Interviewer: A tyrosine sits in a loop at this site, with isoleucines close by and a helix rich in basic residues alongside. It belongs to a tetratricopeptide repeat protein from Balneolaceae, possibly a single domain, and the binder is an 84-residue minibinder.

The target sequence is: MFNQDYIMKQIRQLTQVLNRILVQVMKLKKSGSPTEIVNFTNEKLKETLDTDIDELSSIIDSKGPAYLKKEKNFNNENLNILADIFYELAESCFEQSTTHQQSLKLYSQSLQIYEFIEADEKIYSIDRNVKITKIKDVLE

The starting binder is: GLSREEIKRLLAERIIRSKRYLYELLEKLREAQERVRKIEESGDDSAENREIKDDDEYYIQILRRQIRLTIIVIGILIILYFAV

The two are predicted to dock like this:
């Protein structure tokens, strides 16, 4: 099945799914606990993409963001949304001792994705670069 | 370090890359606004459509902030380009 239109449809569907998850996470952060937000994200990832945070995290650690791009229909836009989701989760988890280590891991993985996009893309995003700087300050 | 000429080249490159980002943001904004308008025009007031509309309206606010900041960055870069 090598239809470029079919592949582009899958990429656009992934964009819509990830974007909705990101927006819903950002809305939930206003009132939810870190555990609630992580659980919500895992539920949505399982429902829509048959995956979870741990699986995506493992892929980033072992194979890098390029594997998601090459093998899982992530373009740079979808990688950026995934990094944003990880960033929002990391920010939510940072202040509580029980989730602090998860926060540092998620920040690190978000940073890996952002830097991969910066190296690969001909676009300067002020929003991404502000987050890169903030993560580097957190992880020093 | 860098010569005045090299600083100007780096600024020009940053301006070009920031304009590309601006065009992408404007396209995303137009698409999100169109999704909201389609739901409003359909008259379909289902809970699912209401949730999609609320999510897209929140996303539109995020996009507008990103667009504003990107325009400010481009303006600053242009000022710096001619000041160097």
């Amino acid at each position: 099945m090598f239809n470029q239109d079919y592949i582009m449809k899958q990429i656009r569907q992934l964009t819509q799914v990830l974007n909705r998850i990101l927006v819903q996470v950002m809305k939930l952060k206003k009132s939810g606990s870190p555990t609630e937000i992580v659980n919500f994200t895992n539920e949505k990832l399982k429902e829509t993409l048959d995956t979870d945070i741990d699986e995506l995290s493992s892929i980033i650690d072992s194979k890098g963001p390029a594997y998601l791009k090459k093998e899982k229909n992530f373009n740079n836009e979808n990688l950026n949304i995934l990094a944003d989701i990880f960033y929002e989760l990391a920010e939510s988890c940072f202040e509580q001792s029980t989730t602090h280590q998860q926060s540092l891991k998620l920040y690190s993985q978000s940073l890996q994705i952002y830097e991969f996009i910066e190296a690969d893309e001909k676009i300067y995003s002020i929003d991404r670069n502000v987050k890169i700087t903030k993560i580097k300050d957190v992880l020093e | 370090g860098l010569s005045r000429e090299e600083i100007k080249r780096l600024l020009a490159e940053r301006i070009i890359r920031s304009k590309r980002y601006l065009y992408e943001l404007l396209e995303k904004l137009r698409e999100a606004q169109e999704r909201v308008r389609k739901i409003e025009e359909s008259g379909d007031d289902s809970a699912e459509n209401r949730e999609i509309k609320d999510d897209d309206e929140y996303y539109i606010q995020i996009l507008r902030r990103q667009i504003r900041l990107t325009i400010i960055v481009i303006g600053i870069l242009i000022i710096l380009y001619f000041a160097v």

How do they meet?

Designer: Complexes of the two are modeled, so every structure and binding outcome here is a prediction, not a measurement. That tyrosine is the target's Y124, and the binder's first helix lies along its loop, K122 to S125. The second helix covers the target's helical stretch from N19 to K30 and also reaches its I126 and D127.

Interviewer: The start is our working design. Binder I62, in the second helix, rests against target M26. What does I62F do?

Designer: It is predicted to impair binding severely. F62 finds no lasting contact, and binder Y21 loses its hydrogen bond to target D127. A rigid ring probably fits poorly where the smaller isoleucine meets the methionine.

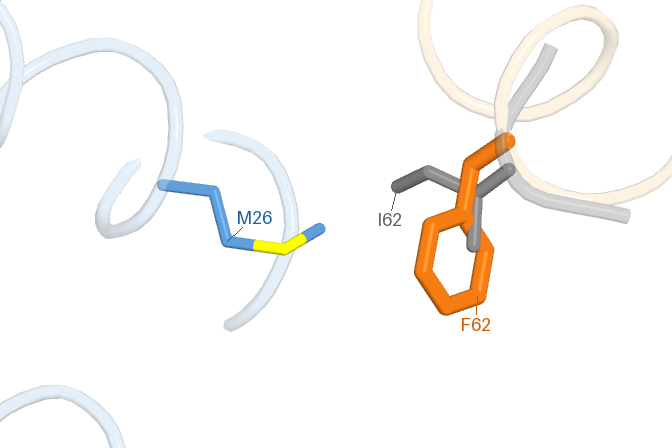
I62F near target M26, with the old side chain in gray, the new one in orange and target residues in blue, as in all the close-ups. The close-ups each come from a single predicted structure, whose polar contacts are dashed; some don't hold up in repeat predictions, and the text doesn't count them.

Interviewer: Binder R14 leans on target Y124, while I52 only grazes target R20. What about R14D/I52W?

Designer: The calculation strongly disfavors it, and the binder has no reliable placement. Aspartate may be too short to cover the tyrosine, or tryptophan may crowd the arginine, but the pair leaves the cause open.

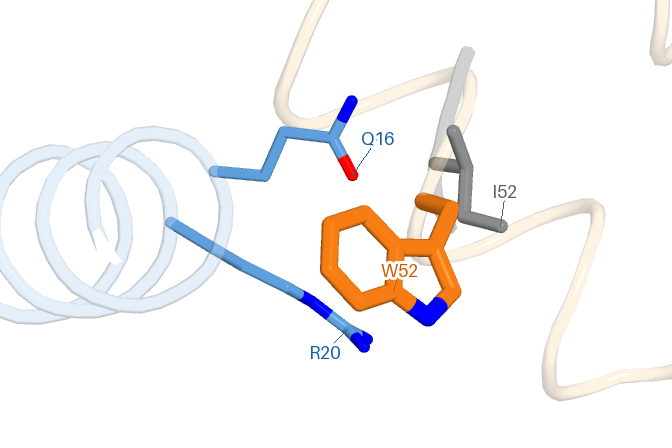
I52W with target Q16 and R20.

Interviewer: In R17Q/Y21E, binder R17 starts out along target K122, I123 and Y124, with a backbone hydrogen bond to Y124. Binder Y21 covers I123 through S125 and hydrogen bonds to S125 and D127.

Designer: This variant is predicted to impair binding. Q17 touches Y124 and bonds to the K122 backbone, which binder R20 stops doing, while E21 keeps only S125. Losing the ring and putting an acid near D127 could both hurt, though neither mutation is tested alone.

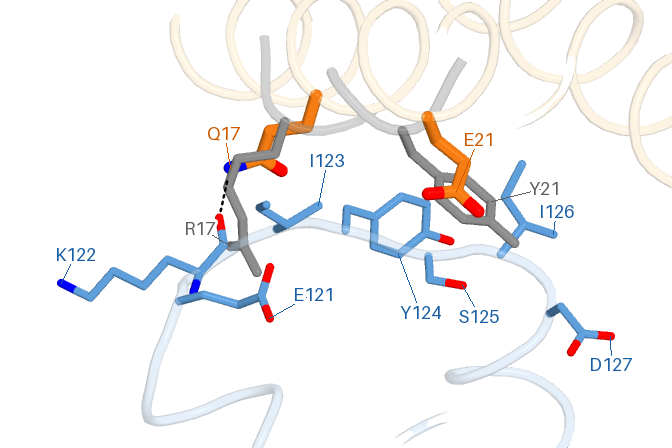
R17Q/Y21E beside target residues E121 through D127.

Interviewer: Binder Q66 lies against target D127. How does Q66Y fare?

Designer: It is disfavored by the calculation. Y66 still meets D127, and binder Y21 now presses against that aspartate too, so the contacts offer no clear explanation.

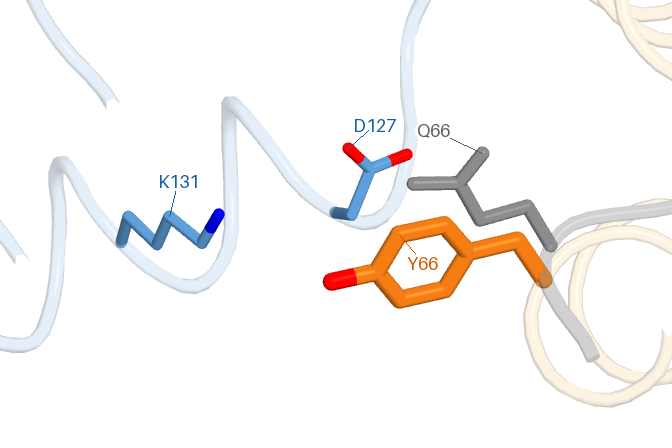
Q66Y with target D127 and K131.

Interviewer: The binder's own R20 touches target K122 and hydrogen bonds to its backbone. And R20H?

Designer: The prediction is impaired binding. Histidine only skims K122 and I123, and the hydrogen bond is gone. Arginine's length is probably what lets it reach the loop's backbone.

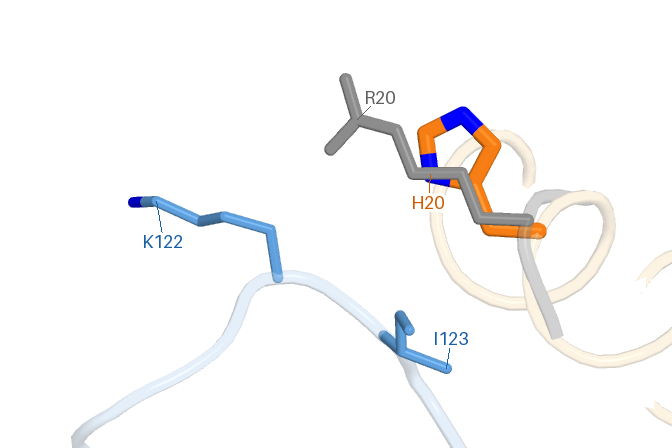
Binder mutation R20H with target K122 and I123.

Interviewer: V73W changes a binder valine that sits against target I126.

Designer: The calculation disfavors it heavily and yields no dependable complex. I infer that there is too little room for an indole beside that isoleucine.

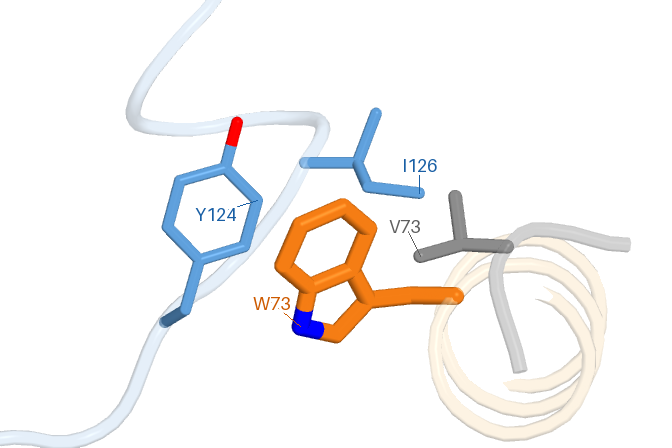
V73W with target Y124 and I126.

Interviewer: Binder D55 forms salt bridges with target R20 and K27, hydrogen bonds to Q24 and touches V23. Binder I62 meets M26. What comes of D55R/I62L?

Designer: Binding is predicted to be greatly impaired, with no trustworthy pose. Placing arginine between positive target residues plausibly turns attraction into repulsion, although the leucine's share is unknown.

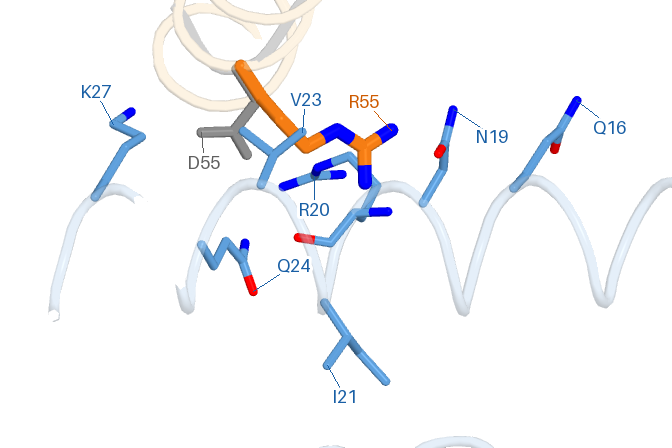
D55R, with the variant laid onto the earlier design's pose, amid target Q16, N19, R20, I21, V23, Q24 and K27.

Interviewer: Q66G removes the binder side chain that meets target D127.

Designer: That is disfavored by the calculation. Glycine hardly reaches D127, and binder E24 slips off target I123. Glycine also tends to loosen helices, which may contribute.

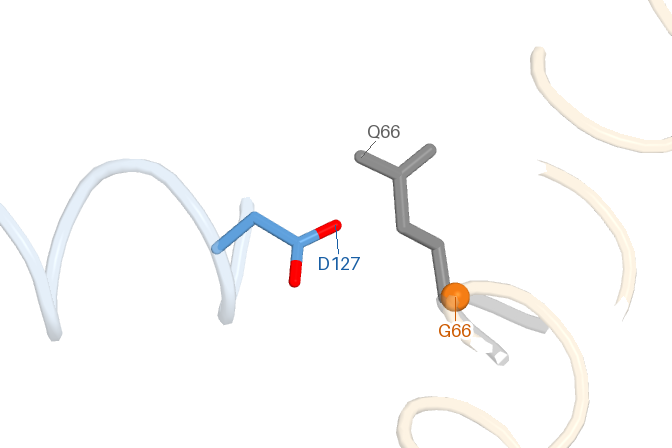
Q66G with target D127.

Interviewer: I52Q/Q66M alters both the binder's faint contact with target R20 and its contact with target D127.

Designer: It is predicted to impair binding. Yet Q52 settles against target R20, binder E48 and E51 gain salt bridges to it, and M66 keeps D127, though binder E24 again leaves I123. Added contacts need not mean a better design. Every replacement at 66 fares worse, so a flexible, polar amide may suit that aspartate, but this pair cannot establish it.

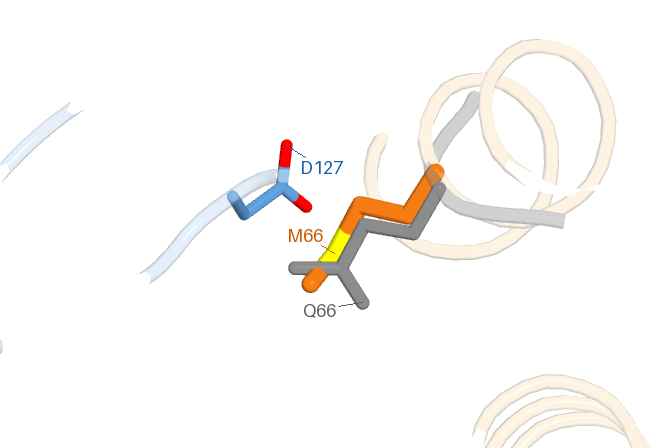
Q66M with target D127.

Interviewer: What about D55W by itself, replacing the binder aspartate that links target R20, Q24 and K27?

Designer: The calculation is strongly against it, and the binder's position becomes uncertain. This time position 55 alone is responsible. Tryptophan cannot make salt bridges, and it is probably too bulky as well.

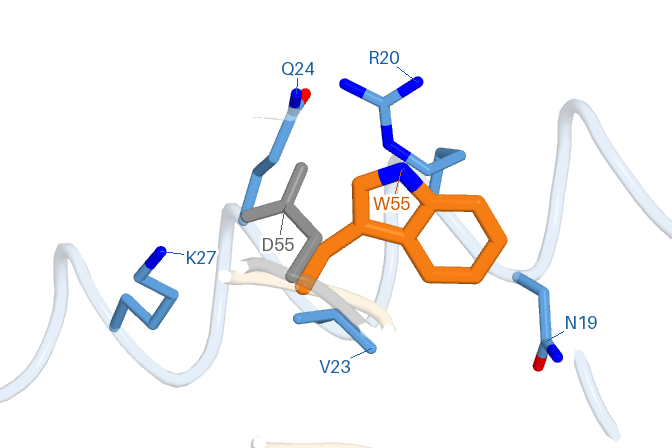
D55W, with the variant laid onto the earlier design's pose, beside target N19, R20, V23, Q24 and K27.

Interviewer: R17G takes away the binder side chain running along target K122, I123 and Y124.

Designer: It is predicted to improve binding, and becomes the working design. The side-chain contacts vanish, but the backbone hydrogen bond to Y124 stays. Perhaps that bond is what matters, and a long side chain hinders the loop's close approach. Removing a positive charge near K122 might also help.

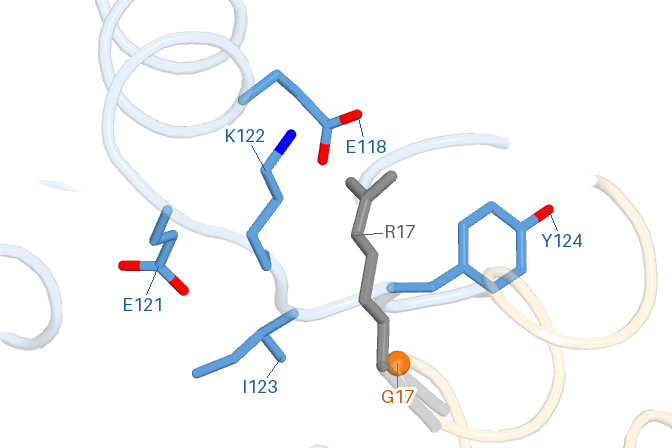
R17G with target E118, E121, K122, I123 and Y124.

Interviewer: Binder G17 now has just that backbone bond, and Y59 contacts target N19 and V23. How does G17Q/Y59W compare?

Designer: The calculation disfavors it. Q17 regains the contacts arginine had and keeps the bond, W59 touches the same residues as tyrosine, and binder Y58 adds target M26. The contacts don't account for the decline. It fits the idea that 17 is best left small, but the tryptophan could equally be the cause.

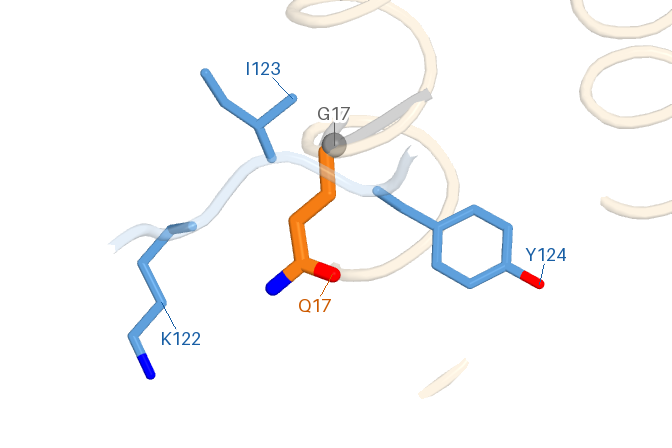
G17Q with target K122, I123 and Y124.

Interviewer: Binder S18 just brushes target Y124, and V73 sits against I126. What happens with S18V/V73L?

Designer: Impaired binding is predicted. Both new side chains contact Y124, and L73 retains I126, but binder Y21 loses its hydrogen bond to target D127 and Q66 loses touch with it. Extra bulk at 73 may shift the helix, which would agree with the tryptophan result, though the two mutations aren't separated.

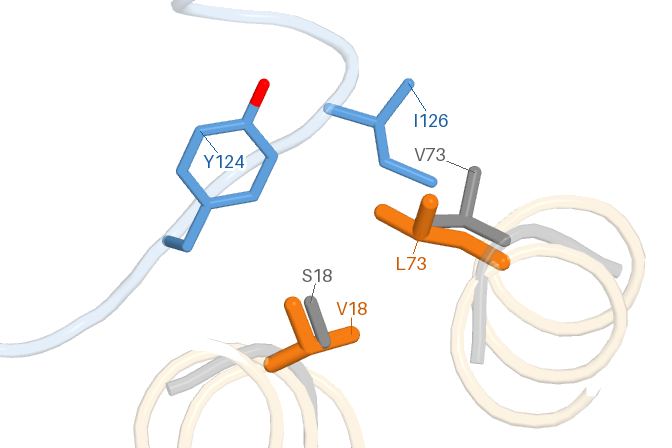
S18V/V73L with target Y124 and I126.

Interviewer: Binder Y58 spans target V23, K27 and K30, while L69 is at the edge of I126. The variant is Y58L/L69Q.

Designer: It is disfavored by the calculation. L58 gives up K30. Q69 meets I126 and hydrogen bonds to D127, which also gains a salt bridge from binder R65. Meanwhile binder R14 leaves Y124, and G17 and R20 lose their hydrogen bonds to the target loop's backbone. The gains seem to come at the expense of the first helix's grip.

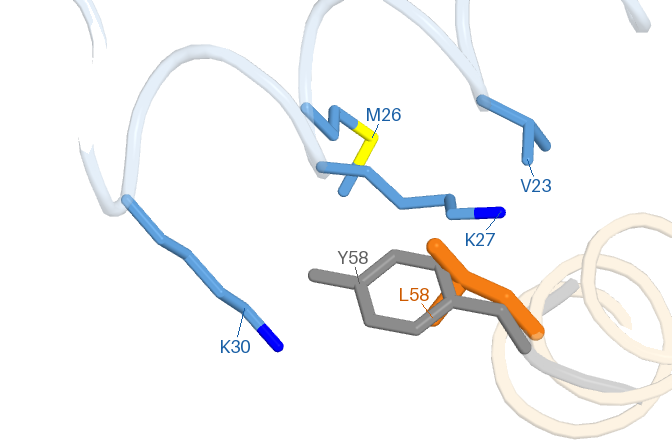
Y58L with target V23, M26, K27 and K30.

Interviewer: S18V/Y59L pairs the change at the binder serine skimming target Y124 with one at the tyrosine on target N19 and V23.

Designer: This one is favored by the calculation, so both mutations join R17G in the working design. V18 lies against Y124, while L59 scarcely reaches N19 and V23. Binder Y21 gains target I126 and I52 closes on target R20. However, Y21 loses its hydrogen bonds to S125 and D127, and binder K28 its salt bridge to target E77. A smaller residue at 59 may let the binder settle into better nonpolar contact. Since S18V also appears in a disfavored pair, neither mutation earns the credit alone.

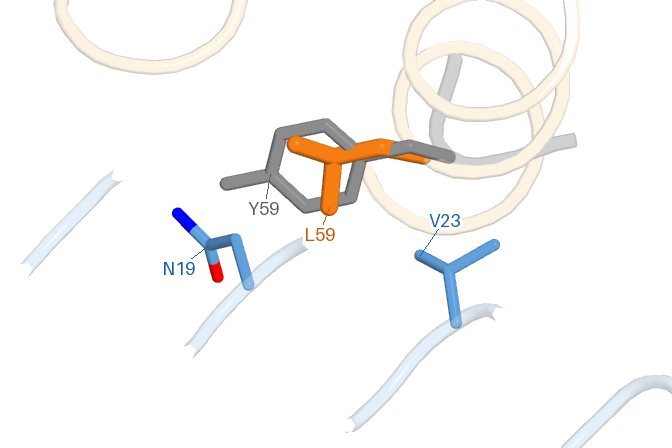
Y59L with target N19 and V23.

Interviewer: Binder Y21 now covers target I123 through I126, and D55 still engages target R20, V23, Q24 and K27. What does Y21H/D55S do?

Designer: It is predicted to impair binding sharply. H21 no longer reaches I126, and S55 makes only glancing contacts, without the salt bridges. Binder E51 also loses its bridge to target R20, and T70 its contact with I126. Both patches weaken together, though the missing charge is consistent with the other results at 55.

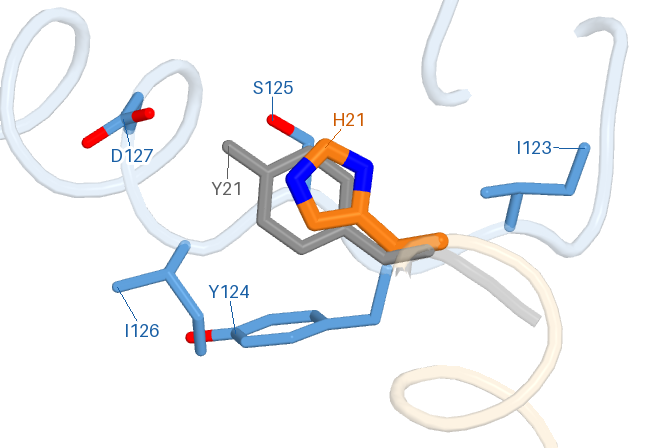
Y21H with target residues I123 through D127.

Interviewer: In this working design, binder Y58 lies over target V23, M26 and K27. What about Y58F?

Designer: Predicted binding is essentially unchanged, so the tyrosine stays. Phenylalanine keeps the same neighbors, suggesting that the ring does the work and the hydroxyl adds little.

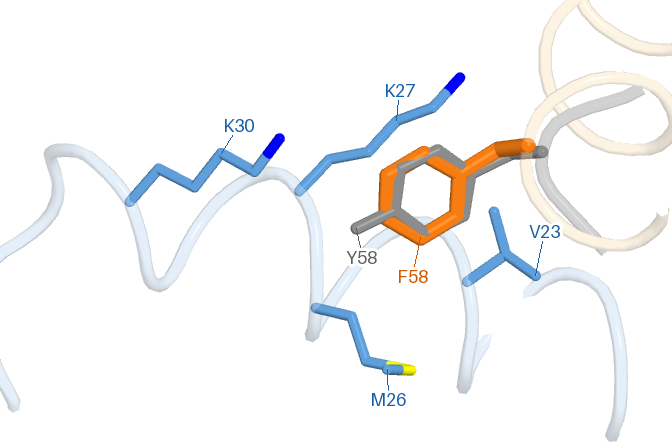
Y58F with target V23, M26, K27 and K30.

Interviewer: And L69I, where the binder leucine hardly meets target I126?

Designer: The calculation is about indifferent, and the leucine is kept. I69 has no persistent target contact, so there was probably little to lose.

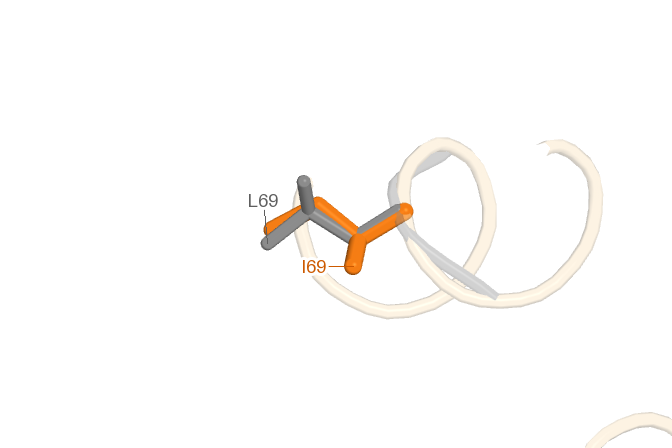
L69I, with no target residue close enough to be drawn.

Interviewer: Which design comes out best overall?

Designer: The one carrying R17G/S18V/Y59L. It is predicted to bind far better than the start, and its modeled interface is confident.

Its sequence is: GLSREEIKRLLAERIIGVKRYLYELLEKLREAQERVRKIEESGDDSAENREIKDDDEYLIQILRRQIRLTIIVIGILIILYFAV

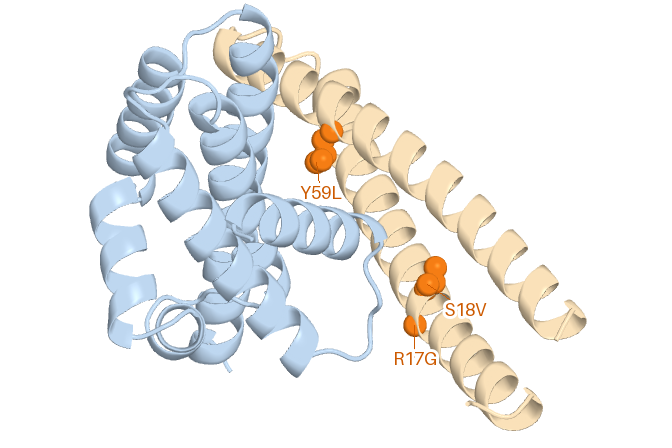
The whole final complex, with the target in pale blue, the binder in pale orange and side chains that differ from the start as orange spheres.

Interviewer: So what does this target want from a binder?

Designer: At the target's Y124 loop, the predictions favor backbone recognition with nonpolar cover. That means glycine at binder 17, bonded to the Y124 backbone, and arginine at binder 20, reaching the K122 backbone. Binder Y21 lies across I123 to I126, while R14 and V18 cover the tyrosine, though these three are changed only in pairs.

On the target helix, they favor aspartate at binder 55 between target R20 and K27, supported by E51. An aromatic ring at 58 suits V23, M26 and K27, and leucine at 59 is favored together with V18. Compact branched side chains suit binder 62 and 73, facing target M26 and I126, and glutamine remains the preferred residue at 66.

The predictions argue against large rings at 55, 62 or 73, against giving up the negative charge at 55, and against extra contacts that cost the hydrogen bonds to the loop's backbone.